Designing an antibody against YoeB

The target is the putative mRNA interferase YoeB from Gammaproteobacteria: MRSISFINDSWHDYVTLEATDKKRHKKLNGIIKEMLRSDEPSQGTGQPEALKHEYSGCYSRHLSKKERLIYRFDDECIYIVSISGHYGDH

The starting antibody Fv, numbered sequentially along each chain, is: VH: EVQLVQSGGGLVKPGGSLRLSCAASGITFSNKRVSWVRQAPGKGLEWVSVIRRGGKTYYADSVKGRFTISRDNSKNTLYLQMNSLRAEDTAVYYCARDEHSSHSGPYIEYWGQGTLVTVSS VL: DIQMTQSPSSLSASVGDRVTITCRASQSIINFLNWYQQKPGKAPKLLIYAASTLQSGVPSRFSGSGSETEFTLTISSLHPDDFATYYCQQTFQSPRYTFGQGTKVEIK

A model of the two together, with the target as the first chain:
Amino acid sequence: MRSISFINDSWHDYVTLEATDKKRHKKLNGIIKEMLRSDEPSQGTGQPEALKHEYSGCYSRHLSKKERLIYRFDDECIYIVSISGHYGDH
Amino acid sequence: EVQLVQSGGGLVKPGGSLRLSCAASGITFSNKRVSWVRQAPGKGLEWVSVIRRGGKTYYADSVKGRFTISRDNSKNTLYLQMNSLRAEDTAVYYCARDEHSSHSGPYIEYWGQGTLVTVSS
Amino acid sequence: DIQMTQSPSSLSASVGDRVTITCRASQSIINFLNWYQQKPGKAPKLLIYAASTLQSGVPSRFSGSGSETEFTLTISSLHPDDFATYYCQQTFQSPRYTFGQGTKVEIK
Repeated sequence: MRSISFINDSWHDYVTLEATDKKRHKKLNGIIKEMLRSDEPSQGTGQPEALKHEYSGCYSRHLSKKERLIYRFDDECIYIVSISGHYGDH
Repeated sequence: EVQLVQSGGGLVKPGGSLRLSCAASGITFSNKRVSWVRQAPGKGLEWVSVIRRGGKTYYADSVKGRFTISRDNSKNTLYLQMNSLRAEDTAVYYCARDEHSSHSGPYIEYWGQGTLVTVSS
Repeated sequence: DIQMTQSPSSLSASVGDRVTITCRASQSIINFLNWYQQKPGKAPKLLIYAASTLQSGVPSRFSGSGSETEFTLTISSLHPDDFATYYCQQTFQSPRYTFGQGTKVEIK
């Protein structure tokens, strides 16, 4: 079972999500639990999609119609990069 | 006090073999990602091999099939068995233990002192 | 593999100078960037991880900045102990972590 790491602001965003959007928080928790138990976190719930170009090596999954989980992984860890799809937003 | 103490280097002819050792104290190698990194004279750092906490091993293409990484958890010791040595394997070899926090990717906090391997006719 | 390019390859500086070393990645590595200091005959020493987080025990004159593809190590006021070679390392692409070629900081 892999460990989990929250990169940049994603820990703060995760903590605040429980108070601001319980549905998305529950969806995210389900995805995280699935990924930690999976041999292949590139597959599963939320239509995982490999990102291209500058973000090659990361994946996205839907948390809602507009919001995405951006993550990556290696053999030891799942890295949560962005919860709102704001990675790289200005 | 954390120490990674290396041994086993030396001078060897091409085609020969050596076994490097790295003994840890103050930290554990079990259930951790542990690596060998080498540095040819006057050159930069090059990753060589890793053994993951699940026991799976990976190698740089330049050493695959010739080098074998292993560890003995009861002795808290990492090994690198080097066979069919070539001149281009001449380097200082470092053992290294990866860390990561709940807020970062991997980084190498602990390094051994380095062991020189010289492959020469 | 992700290419890491350091600039400059070497520099000469005096005690008290501000020194800046840059590291460029061939693709985004987010903040999966570490900096190491190495003195002749010694193992590398971790200075900074996650692009900007100072390792415990490292003097506050060292700082790191940047993200994605461009990263900077800064020494605000150079000390005699800081003459060394500095390496950046990406740990985004597992397990083949790559290092920059190094930047040697020499006394003038």

All structures and binding effects here come from computation rather than experiment.

The first trial makes H:R52I, H:R53Q and H:Y58N (H: and L: mark the heavy and light chains; unprefixed residues are the target's). In CDR-H2, H:Arg52 forms a salt bridge with Asp75, H:Arg53 packs against Glu76 and hydrogen-bonds to it through its own backbone, and H:Tyr58 has no steady contact. The prediction is essentially unchanged, and the baseline, the best design so far, stays. H:Ile52 still packs against Asp75, H:Gln53 only grazes Met1 and Glu76, and H:His103 gains contact with Trp11. The salt bridge seems dispensable, perhaps because water competes for exposed charges.

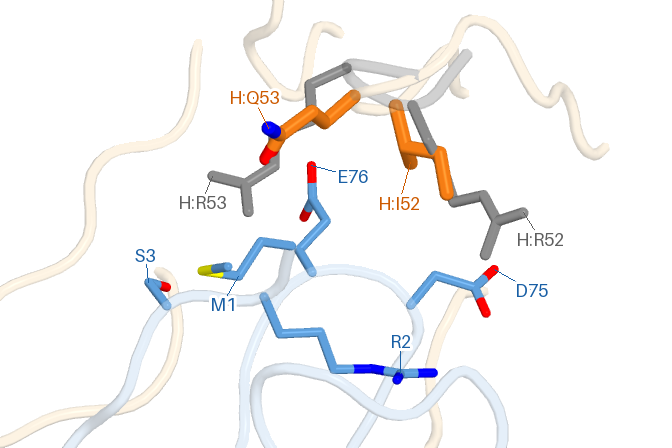
H:R53Q and H:R52I near Met1, Asp75 and Glu76, with old side chains gray, new ones orange and target residues blue. These views use one predicted model apiece and draw its polar contacts as dashes; the discussion ignores those that don't recur across predictions.

The next trial combines H:R52Y, H:P106N and L:Q27Y. H:Arg52 pairs with Asp75, H:Pro106 in CDR-H3 rests against Tyr79, and L:Gln27 brushes Ser56. The variant ranks far lower, with no reliable binding pose. Losing proline's rigidity may loosen CDR-H3, although either tyrosine could also be responsible.

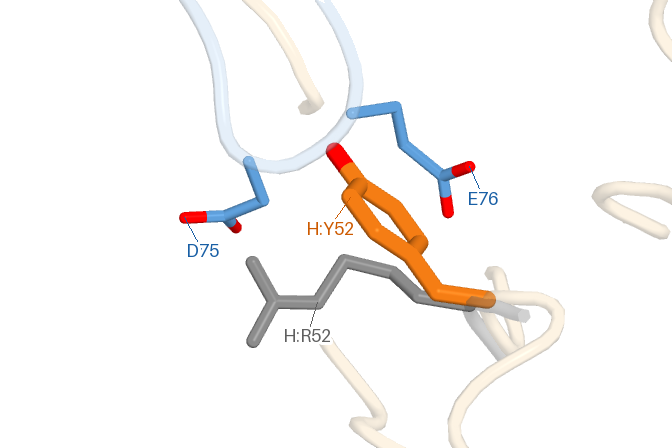
H:R52Y near Asp75 and Glu76, superimposed on the baseline pose.

H:S102L and H:S104W replace CDR-H3 serines whose backbones hydrogen-bond to Ser5, on a target strand; H:Ser102 also bonds backbone to backbone with Phe6. The pair is expected to hurt binding, and its pose is uncertain. Such bonds need a close approach, which bulky side chains may obstruct.

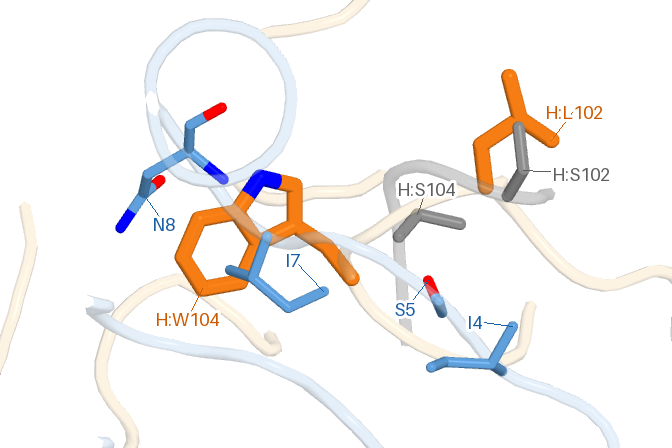
H:S102L and H:S104W near Ser5, Ile7 and Asn8, overlaid on the baseline pose.

In the same loop come H:H103N, H:S104Y and H:P106K. The backbones of H:His103 and H:Ser104 bond to Ser5, while H:Pro106 touches Tyr79. This design comes out far behind in the prediction and lacks a dependable pose. An aromatic at H:104 and the missing proline could each distort the loop.

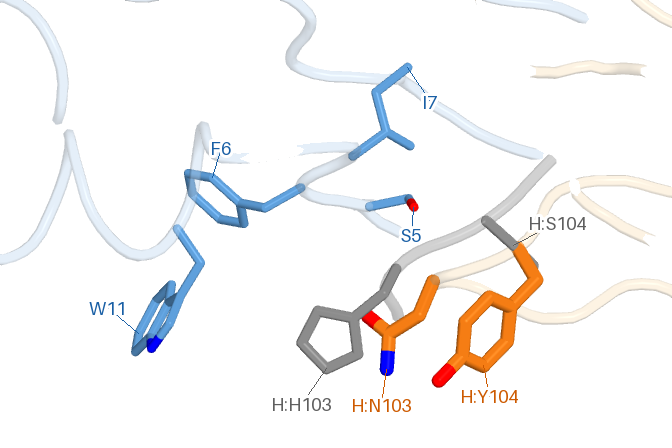
H:H103N and H:S104Y beside Ser5, Phe6, Ile7 and Trp11.

On the light chain, L:N31D changes a CDR-L1 residue that hydrogen-bonds to Asn8, and L:Y97G a CDR-L3 residue that skims Asp74. The ranking falls sharply, and the antibody cannot be placed with confidence. Aspartate lacks asparagine's side-chain hydrogen-bond donor, and glycine may leave CDR-L3 poorly supported.

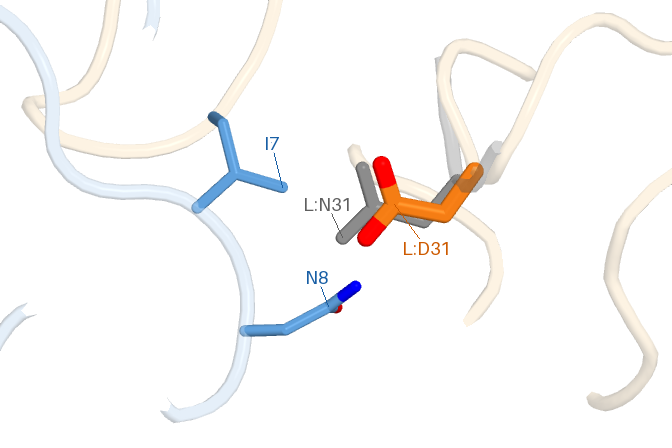
L:N31D beside Ile7 and Asn8, set onto the baseline pose.

L:S28Y and L:S94D follow. L:Ser28 lies against Glu54, and L:Ser94 lightly touches Asp74. Together they are expected to hurt considerably, and no trustworthy pose emerges. The new aspartate may be repelled by Asp74, or the tyrosine may crowd Glu54.

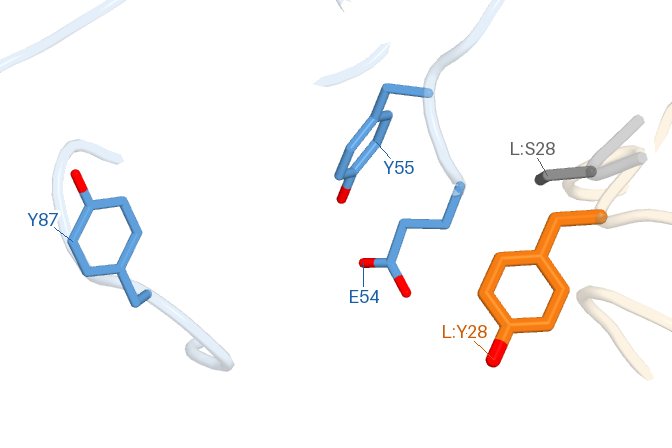
L:S28Y with Glu54, Tyr55 and Tyr87.

Another trial pairs H:R52Y with L:F32L, replacing the arginine at Asp75 and a CDR-L1 ring that packs against Ile7, Arg72 and Tyr79. It ranks much lower, without a settled pose. Leucine probably cannot fill the space of a flat ring, though H:R52Y, shared with an earlier poor variant, is also suspect.

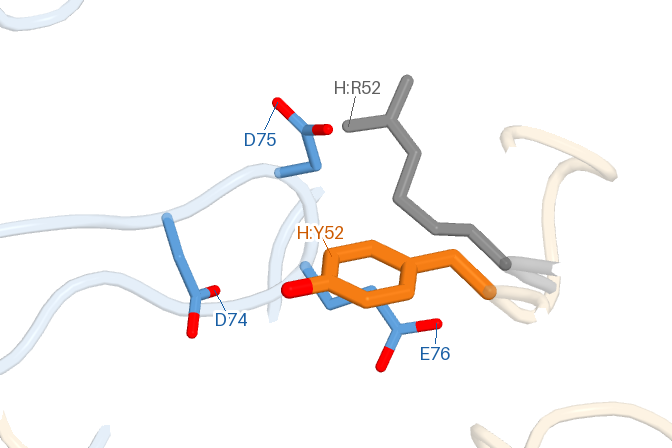
H:R52Y next to Asp74, Asp75 and Glu76.

With H:Y58K and L:N31P, the residues replaced are a tyrosine without a steady partner and the asparagine bonded to Asn8. The design comes out behind in the prediction. H:Lys58 finds no lasting contact, L:Pro31 packs against Ile7 and Asn8, and H:His103 reaches Trp11. The added packing may not repay the lost hydrogen bond.

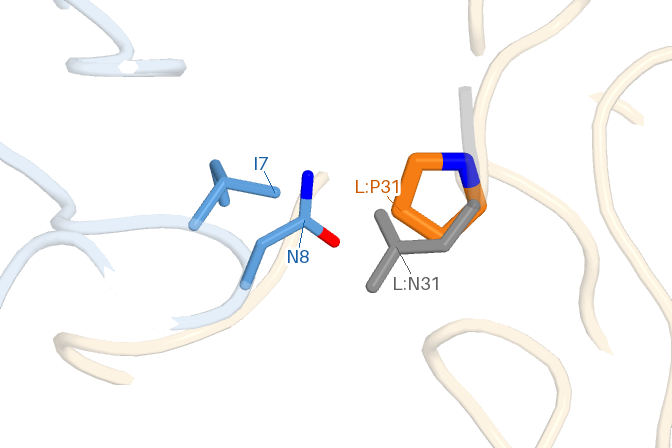
L:N31P alongside Ile7 and Asn8.

H:Y58L and H:P106A exchange the same unengaged tyrosine and the proline against Tyr79. They are expected to hurt greatly, and the pose is unresolved. Every replacement of H:Pro106 so far accompanies a large drop, suggesting that it shapes CDR-H3, but none is tested alone.

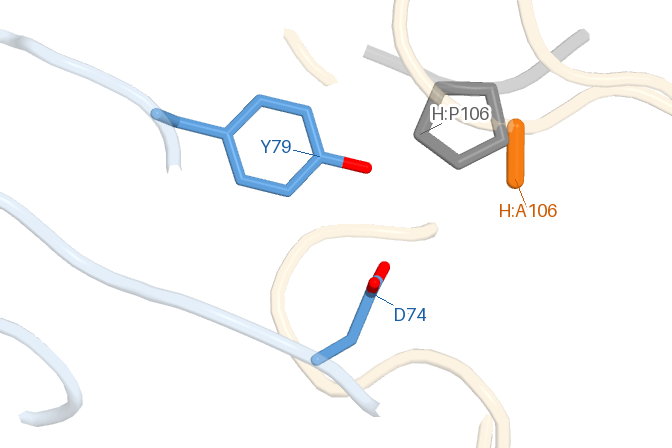
H:P106A near Asp74 and Tyr79.

Next are H:R53Y, L:S28D and L:F32Y, at residues touching Glu76, Glu54 and the Ile7, Arg72 and Tyr79 patch, respectively. The variant ranks well below the baseline, with no credible pose. Aspartate beside Glu54 may be repelled, and a hydroxyl at L:32 may not fit the patch; the effects cannot be separated.

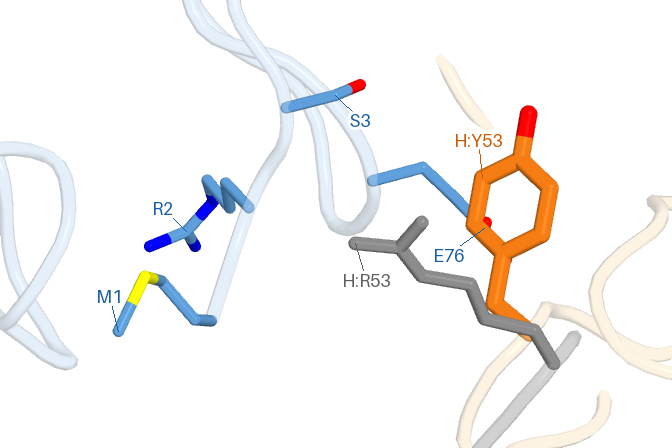
H:R53Y near Met1, Arg2, Ser3 and Glu76, placed on the baseline pose.

H:H100Q and L:F92Y alter both CDR3 loops. H:His100 hydrogen-bonds to Ser3 and packs against Cys77. L:Phe92 lies against Gly57, Cys58 and Arg72, and its backbone bonds to Arg72. The pair is expected to help and becomes the baseline.

H:Gln100 keeps Cys77 and trades Ser3 for packing and a hydrogen bond with Tyr79. L:Tyr92 holds on to Arg72 and exchanges the Gly57 and Cys58 contacts for a hydrogen bond to the Ser56 backbone. Elsewhere, H:Arg52 shifts its packing to Glu76 and adds a salt bridge there, H:His103 meets Trp11, and H:Pro106 leaves Tyr79. Either new side chain may help by placing a polar group within reach of a partner.

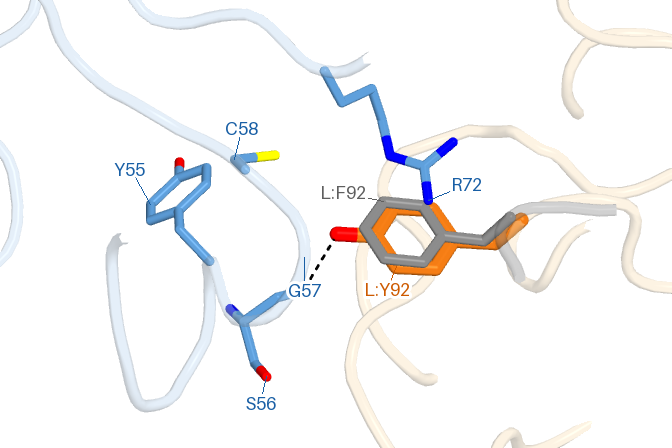
L:F92Y among Ser56, Gly57, Cys58 and Arg72.

On this baseline come H:V34T, H:R52S and L:S94A. H:Val34 in CDR-H1 has no steady contact, H:Arg52 forms salt bridges with Asp75 and Glu76, and L:Ser94 now packs against Asp74. The design comes out ahead in the prediction, and all three changes are kept.

H:Thr34 remains off the interface, H:Ser52 merely grazes the acidic pair, and L:Ala94 stays against Asp74. The H:Arg33 backbone now bonds to Glu76, and H:Arg53 bonds to the Met1 backbone. H:Pro106 regains its packing with Tyr79 as H:Gln100 loses its own. A smaller residue at H:52 may let its neighbors settle closer, though no single change can be credited.

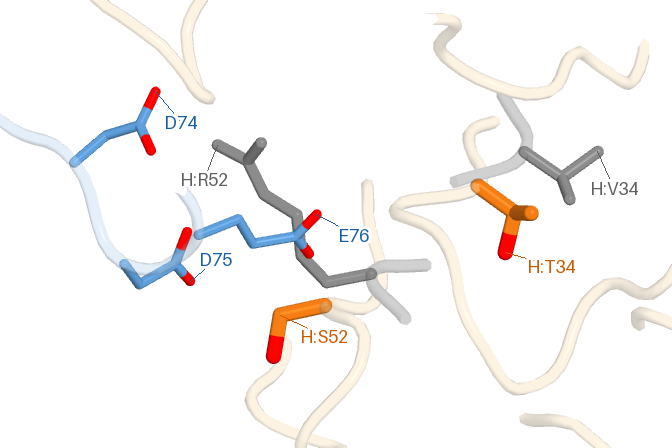
H:R52S and H:V34T with Asp74, Asp75 and Glu76.

H:R53S and H:G54R move an arginine one step along CDR-H2. H:Arg53 contacts Met1 and Glu76, while H:Gly54 has no stable partner. The variant ranks higher and is the new baseline.

H:Ser53 gives up Met1 but keeps the backbone bond to Glu76 and adds another through its hydroxyl. H:Arg54 forms a salt bridge with Asp39, despite lying near the positive Arg2. H:Ser52 settles against Asp75, and H:Arg33 loses its backbone bond to Glu76. The likely benefit is a division of labor, with a short donor serving the nearby acid and a long cation reaching a new one.

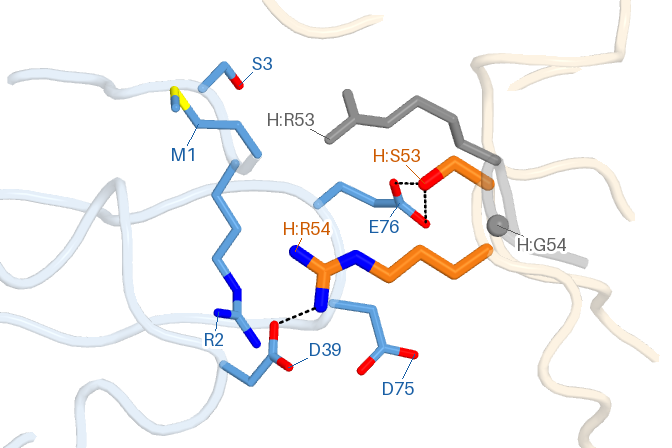
H:R53S and H:G54R with Met1, Arg2, Asp39 and Glu76.

H:Y58L is now paired with L:Y92R. In this baseline H:Tyr58 hydrogen-bonds to Asp75, and L:Tyr92 engages Ser56 and Arg72. The changes are expected to hurt badly, leaving no convincing pose. Leucine cannot supply the bond to Asp75, and arginine at L:92 would probably face repulsion from Arg72.

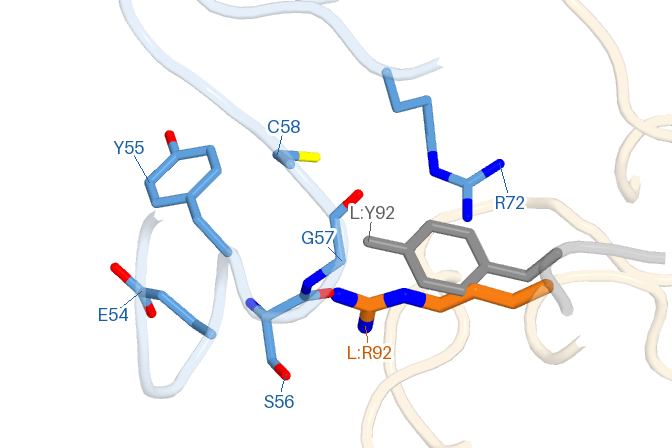
L:Y92R near Ser56, Gly57, Cys58 and Arg72, mapped onto the baseline pose.

H:S52P and H:S102N replace the serine against Asp75 and the serine whose backbone bonds to Ser5 and Phe6. This variant falls far behind in the prediction. H:Asn102 preserves those bonds, but H:Pro52 shifts to Glu76, and H:Arg54 gains contacts with Arg2 and the Asp75 backbone. H:Arg33 loses both its Asp74 salt bridge and its Glu76 packing, and H:Gln100 loses its bond to Tyr79. Proline may reshape CDR-H2 and displace these neighbors, although the asparagine could contribute.

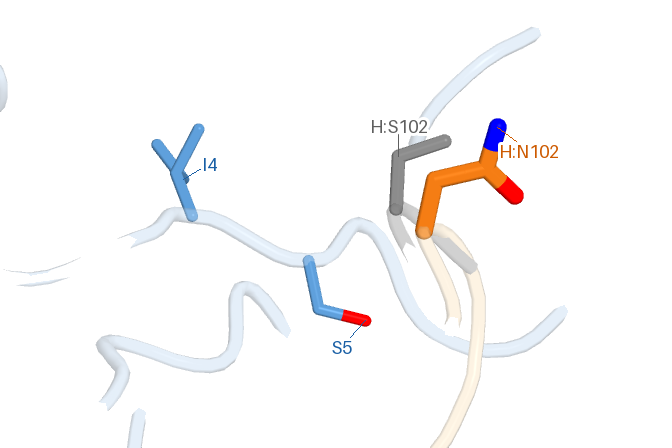
H:S102N beside Ile4 and Ser5.

The best design carries H:V34T, H:R52S, H:R53S, H:G54R, H:H100Q, L:F92Y and L:S94A. It ranks far higher than the start and has a confidently predicted interface.

Its sequence is: VH: EVQLVQSGGGLVKPGGSLRLSCAASGITFSNKRTSWVRQAPGKGLEWVSVISSRGKTYYADSVKGRFTISRDNSKNTLYLQMNSLRAEDTAVYYCARDEQSSHSGPYIEYWGQGTLVTVSS VL: DIQMTQSPSSLSASVGDRVTITCRASQSIINFLNWYQQKPGKAPKLLIYAASTLQSGVPSRFSGSGSETEFTLTISSLHPDDFATYYCQQTYQAPRYTFGQGTKVEIK

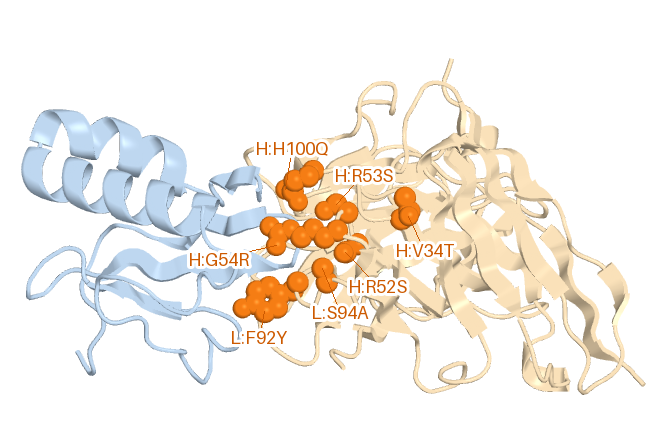
The whole final complex, with the target pale blue, the antibody pale orange and side chains that differ from the start as orange spheres.

The predictions favor a CDR-H3 whose backbone at H:102 to H:104 meets the strand at Ser5 and Phe6, with small serines at H:102 and H:104, proline retained at H:106, and glutamine at H:100 reaching Cys77 and Tyr79. Around the acidic Asp74, Asp75 and Glu76, they favor H:Arg33 as the charged partner, hydroxyl donors at H:53 and H:58, and small residues at H:52 and L:94. Arginine at H:54 extends the interface to Asp39. On the light chain, they favor phenylalanine at L:32 against Ile7, Arg72 and Tyr79, tyrosine at L:92 for Ser56 and Arg72, asparagine at L:31 for Asn8, and isoleucine at L:30 against Val81.

Lower-ranked designs suggest avoiding bulk along the Ser5 strand, tyrosine or proline at H:52, acids facing Glu54 or Asp74, and a positive charge at L:92 beside Arg72. Because every trial combines changes, these preferences for individual positions remain inferences.